Researcher: The target is a SpoIIAA-like protein from Lachnospiraceae: MKIIPKEDLIVRESMSLFFGGGEIWFEQLDALSIHKDIILDKFMKDMETIKRPSSPALIGINLDETFVNKEIADTIISNLSQASQFVRKVVFVGLDSKGKKQMKKSIDNNLVPIRFVYTFINDYELAKEWLVNIE

The starting nanobody, numbered sequentially, is: DVQLVESGGGLVQPGGSLRLSCAASGDISSINYVGWYRQAPGKQRELVATINDYGITNYADSVKGRFTISRDNAKNTVYLQMNSLRPEDTAVYYCNAVFITEREGYTDYWGQGTLVTVSS

The predicted pose of the binder on its target:
């Protein structure tokens, strides 16, 4: 995992977009390296938008080039689980094998069960295709 | 559709044990999670324990080390073994099954509940 100094970070805006006739939310948490406080602050701010009834329930979470430890994974999973009425499908994008294992562990160990379908896909276009493919 | 029937509740002394059962019937092939909740008089319903389709379990802090959730897939039944019971465990216990689909999101099924009273 490459360490990027805090002063060199680019924090990208998250957004909703239409893809293949479906509306998705794409949560941009990529390229934040080891900077836990920036990662969590951004995610918590964006969760306010995700919890709006008008927001899409098909969510891509881009974690490419972002270190995901237990605290980050637990925070993401607990908040998505608590917001289950707003969340139907989640794809985690850009995780390496350690990040995938940590996210699976956080899903399995969360007392409040997740109530969404999830997968891991590193190709951004395939991830969007998976989100809008219902059935 | 899915039906859940709880059984095994009753009156027990502090320090005693009970085993609750949640029998599932109907179209149950795709249950993702089963959980036990409880609701004491005048309190909000709270999650006690969960078990997923891989057998991974989770517990509320208030019951860790005393309660054990388990699953018998051959009988389509989930159990809650409650040991070292305390008066504060007194509640109606509800079984919950969660199904998750891409099309509809999730569906909850609930049992009618079984009363557990811990009193001397």

Modeller: All structures and outcomes here are computed predictions, with no experimental test behind them.

Researcher: What does N52->K/F99->K do to the nanobody?

Modeller: It scores above the starting design and becomes the baseline. In CDR2, N52 has no lasting target contact, whereas the longer lysine hydrogen-bonds to the backbone of target I107. Position 99 in CDR3 stays unengaged. Binder N58 and E102 also gain hydrogen bonds to the target backbone, so neither edit can take sole credit.

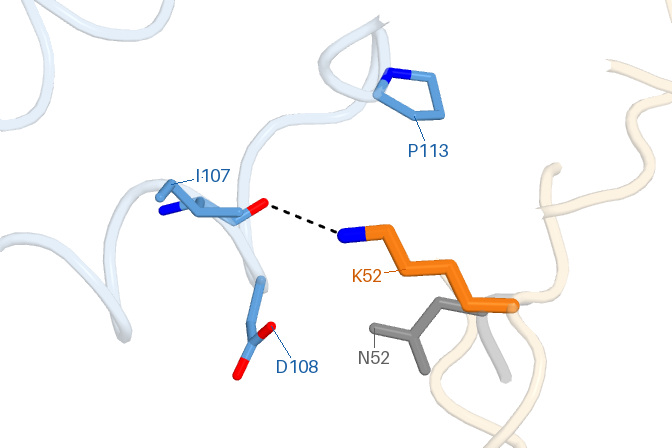
N52->K near target I107, D108 and P113, with the old side chain gray, the new one orange and target residues blue. Each close-up shows one of several predicted models, with close polar atoms joined by dashes; the text goes by what most predictions agree on, which may be fewer bonds.

Researcher: And Y33->L/V98->D?

Modeller: It ranks far lower, and the model cannot place it reliably. In the baseline, CDR1's Y33 rests on target P113 and hydrogen-bonds to R115, which CDR3's V98 grazes. Losing the ring and hydroxyl while adding a charge may unsettle this patch, but that is inference.

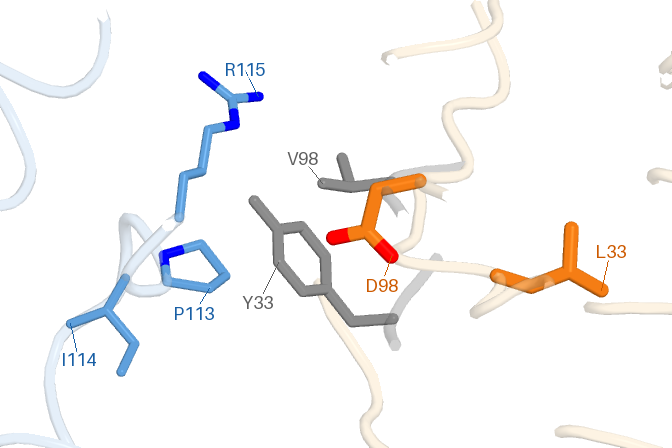
Y33->L/V98->D laid onto the earlier design's pose, beside target P113, I114 and R115.

Researcher: What about Y59->E in CDR2?

Modeller: Computed binding goes up, and this becomes the baseline. Either side chain only brushes target L111, so the local contact does not explain it. The effect may be indirect: binder T50 gains a hydrogen bond to the L111 backbone, and Y33 settles against target R115.

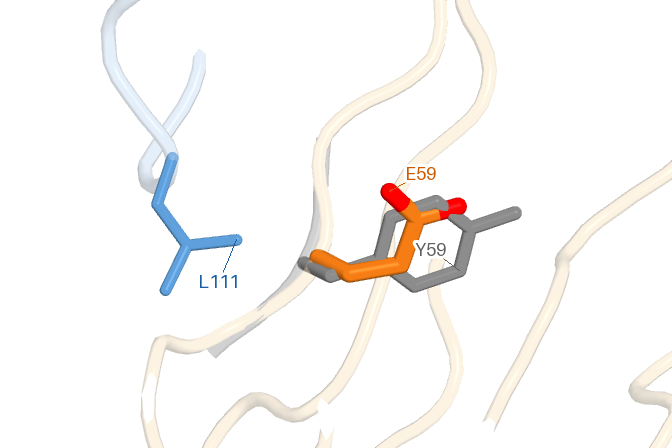
Y59->E beside target L111.

Researcher: How does E102->Y/R103->S fare in CDR3?

Modeller: It scores far below the baseline. E102 forms a salt bridge with target K89 and hydrogen-bonds to R88 and the E135 backbone. Tyrosine still lies against the strand residues K89 and V117 but loses those bonds, while serine gives up R103's contact with target I134. The missing charge pair is a plausible cause.

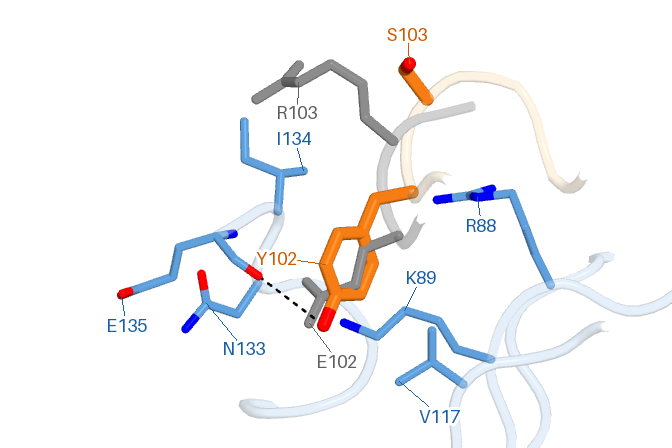
E102->Y/R103->S near target R88, K89, V117 and I134.

Researcher: And T101->D/Y106->M, in the same loop?

Modeller: Computed binding goes down sharply. Y106 spans target R115 and the helical S84 and Q85, while methionine keeps only R115, perhaps for want of a broad, flat ring. Position 101 is marginal either way, and binder Y54 loses its hydrogen bond to target D108.

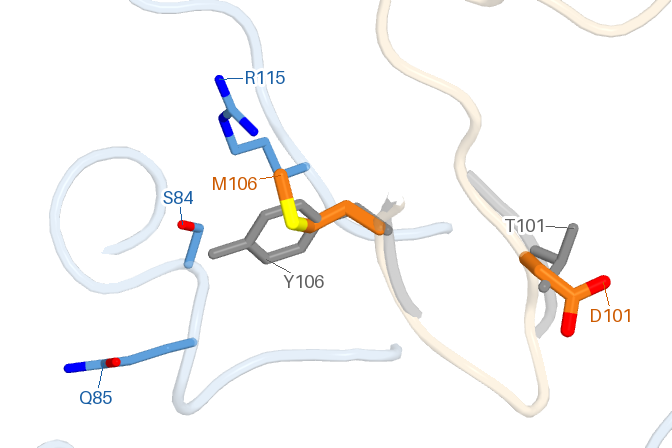
T101->D/Y106->M with target S84, Q85 and R115.

Researcher: What happens with I56->F/R103->G?

Modeller: This candidate ranks lower. In CDR2, phenylalanine leans on target D108 just as isoleucine does. Glycine reduces R103's contact with target I134 to a graze and may also loosen CDR3.

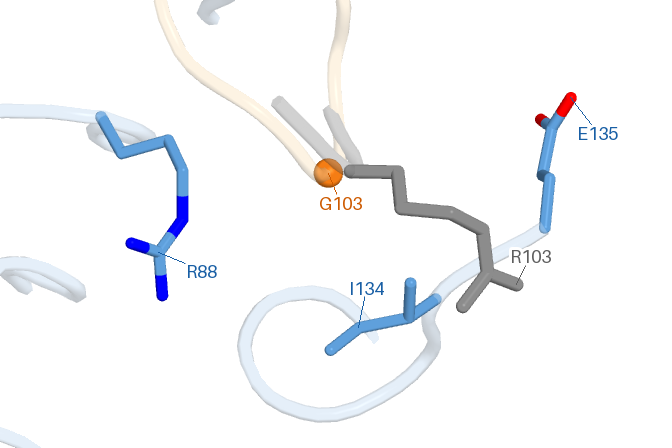
R103->G near target R88, I134 and E135.

Researcher: And N58->S/Y106->W?

Modeller: The pair scores far below the baseline. In CDR2, N58 hydrogen-bonds to the backbone of target D108 and sits against N109 and L111. The shorter serine keeps only L111, and binder T50 loses its bond there. Tryptophan retains Y106's partners, which casts suspicion on the serine without clearing the larger ring.

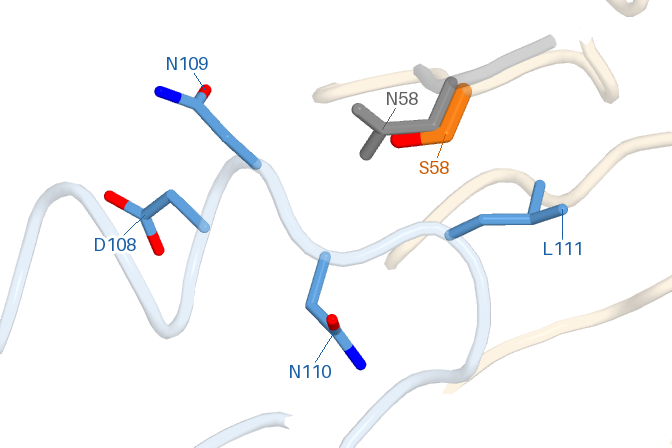
N58->S beside target D108, N109 and L111.

Researcher: What does G105->L/Y106->N give?

Modeller: It ranks lower than the baseline. In CDR3, leucine rests against target R88, which glycine hardly reaches. Asparagine, though, loses target S84 and Q85 and only skims R115, probably giving up more than leucine adds.

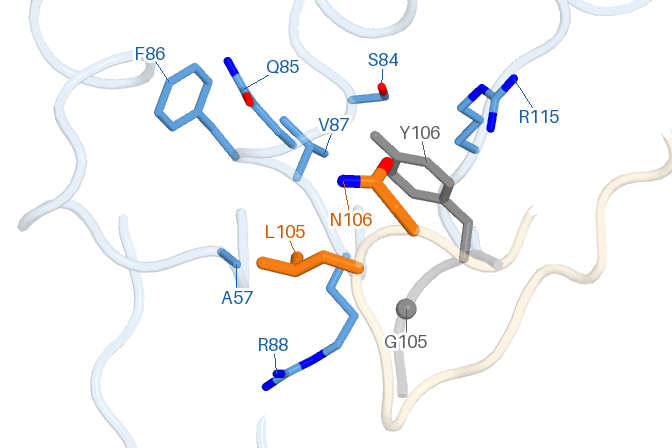
G105->L/Y106->N near target S84, Q85, R88 and R115.

Researcher: And K52->F alone?

Modeller: Computed binding is essentially unchanged, so lysine stays. Its hydrogen bond, in this baseline to the backbone of target D108, gives way to ring contact with D108 and P113, and binder T50 loses its bond to target L111. The added surface seems to offset the lost bonds.

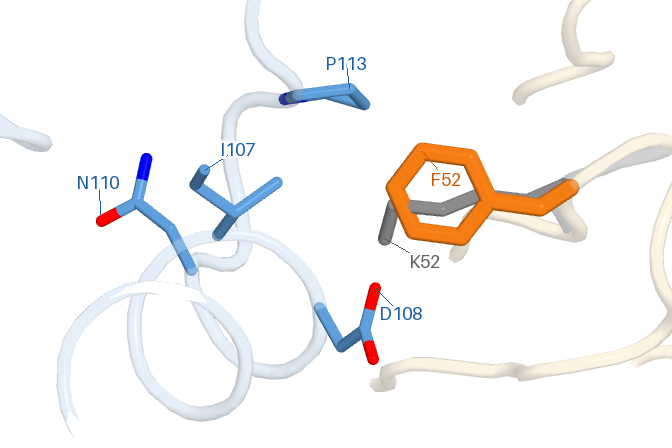
K52->F near target D108 and P113.

Researcher: How about I100->V/G105->W in CDR3?

Modeller: It scores far above the baseline and replaces it. Where glycine only skims target R88, tryptophan lies against A57, Q85, V87 and R88 and hydrogen-bonds to the V87 backbone. An indole suits such a site, offering both a broad face and an NH donor. Valine keeps isoleucine's contacts with target R115 and F116, and binder Y33 shifts from R115 to the I114 backbone. Tryptophan is the likelier contributor, though the edits come together.

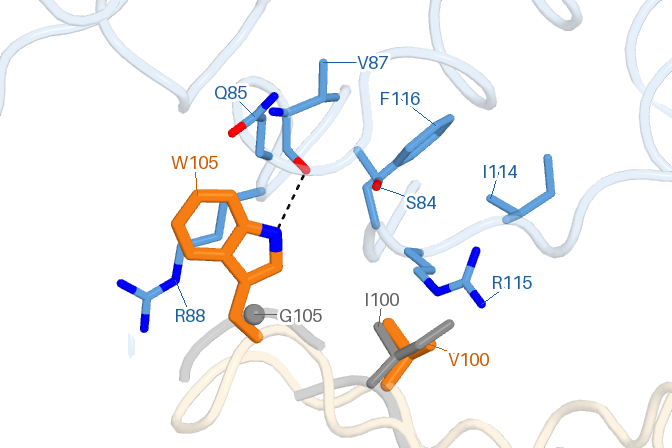
I100->V/G105->W among target Q85, V87, R88, R115 and F116.

Researcher: What about R103->Y/Y106->Q?

Modeller: Computed binding goes down a long way. Tyrosine at 103 meets target E135, but the backbone hydrogen bond from R103 to target R88 disappears. Glutamine keeps target R115 and loses S84. Binder W105 also loses its bond to target V87, suggesting that its neighbours help position it.

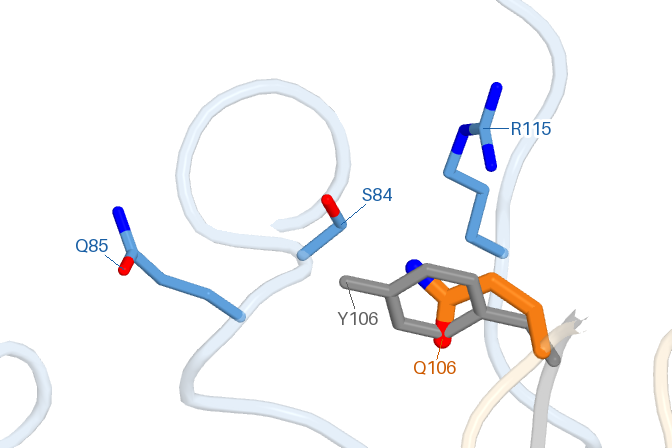
Y106->Q near target S84, Q85 and R115.

Researcher: And K52->Y/Y106->H?

Modeller: That ranks far lower. K52 bonds to the backbone of target D108 and N110, whereas tyrosine turns to P113 and bonds to the I114 backbone. Binder Y33 loses I114, as if displaced, and T50 loses its bond to target L111. Histidine keeps target S84 and R115 and adds a hydrogen bond to R115, so its own contacts reveal no fault.

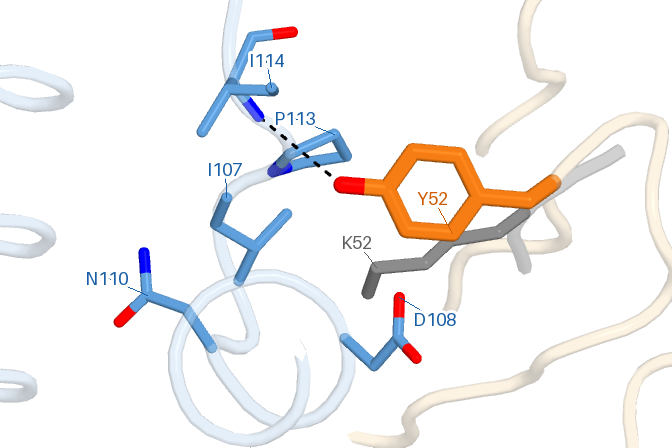
K52->Y near target D108, N110, P113 and I114.

Researcher: What if it is K52->Y/Y106->T?

Modeller: This too scores far below the baseline. Tyrosine again takes over binder Y33's bond to target I114, while threonine hydrogen-bonds to target R115 but loses S84. Since phenylalanine at 52 is tolerated on an earlier baseline, a ring alone is unlikely to be the problem. The hydroxyl, the loss of Y106, or both could be.

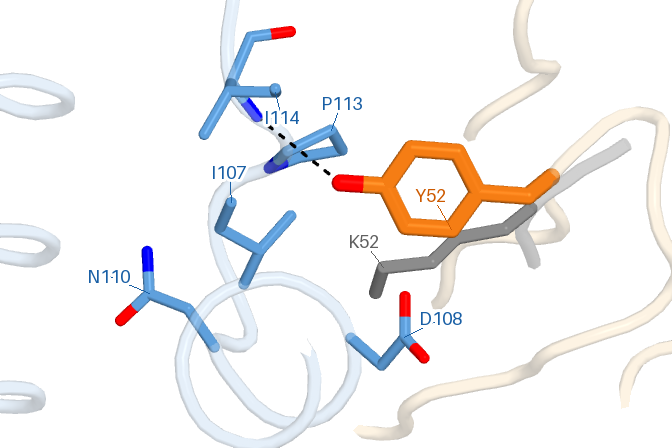
K52->Y, from the candidate with Y106->T, near target D108, N110, P113 and I114.

Researcher: And W105->G/Y106->H?

Modeller: Computed binding goes down steeply. Glycine gives up tryptophan's hold on target A57, Q85 and V87, leaving only glancing contact with R88 and R115. Histidine bonds to R115 but misses S84. Binder Y33 loses target I114 here even with K52 intact, so that shift does not require a tyrosine at 52.

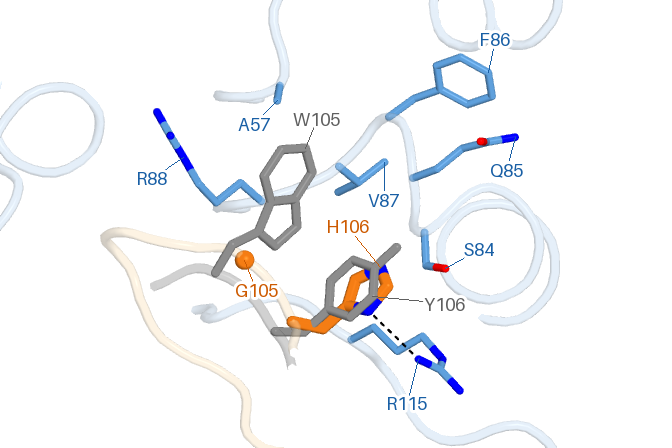
W105->G/Y106->H with target A57, S84, Q85, V87, R88 and R115.

Researcher: What does T101->G/W105->D do?

Modeller: It ranks lower. Aspartate makes no lasting target contact, despite the positive R88 nearby, so this site appears to want surface more than charge. Position 101 just brushes target V117 either way. Binder E104 gains contact with target K89, but E102 loses its salt bridge there and its backbone bond to R88, perhaps because glycine loosens the loop.

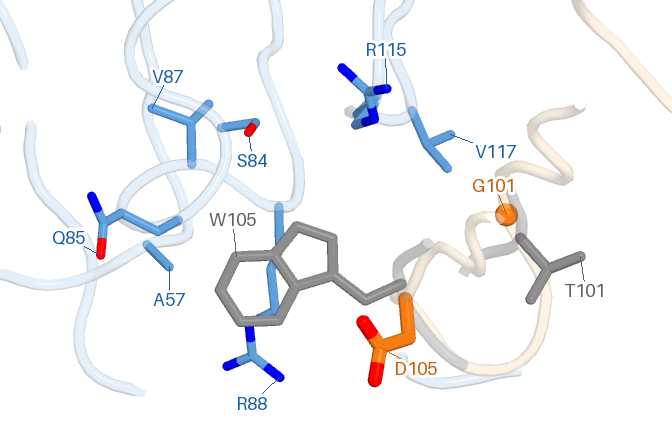
T101->G/W105->D near target A57, Q85, V87, R88 and V117.

Researcher: Which design is best overall?

Modeller: The one carrying N52->K/Y59->E/F99->K/I100->V/G105->W, which ranks far higher than the start and has a confidently predicted interface: DVQLVESGGGLVQPGGSLRLSCAASGDISSINYVGWYRQAPGKQRELVATIKDYGITNEADSVKGRFTISRDNAKNTVYLQMNSLRPEDTAVYYCNAVKVTEREWYTDYWGQGTLVTVSS

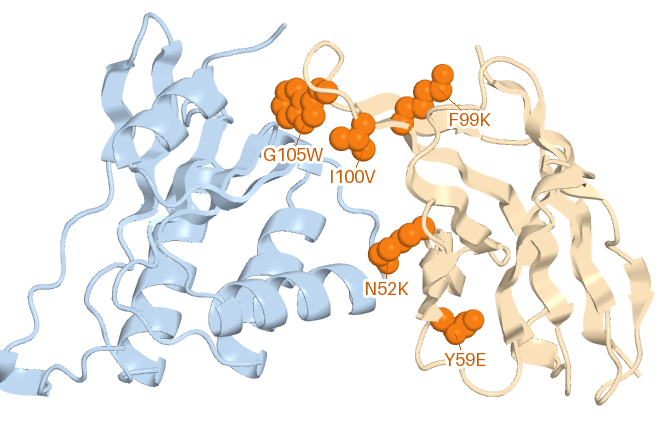
The final complex, with the target pale blue, the binder pale orange and side chains that differ from the start as orange spheres.

Researcher: So what does this target want from a binder?

Modeller: The predictions favor covering two areas. Along target D108 to I114, they favor polar side chains that reach the backbone, at binder Y33, T50, K52 and N58, with framework L47 against target L111 and V112. Position 52 also tolerates phenylalanine, and glutamate beats tyrosine at 59.

In the other area, CDR3 does best with tryptophan at 105 against target A57, Q85, V87 and R88, tyrosine at 106 across S84 and R115, and small hydrophobic residues at 98 and 100 beside R115. Acidic side chains meet the target's positive charges: binder E102 pairs with K89, and the binder's own D108 with R115.

The predictions argue against shrinking 58 or 105, putting tyrosine at 52 or aspartate at 98, and replacing Y33, E102, R103 or Y106. Each warning comes from paired edits, so none is isolated, though every candidate that replaces Y106 scores below its baseline.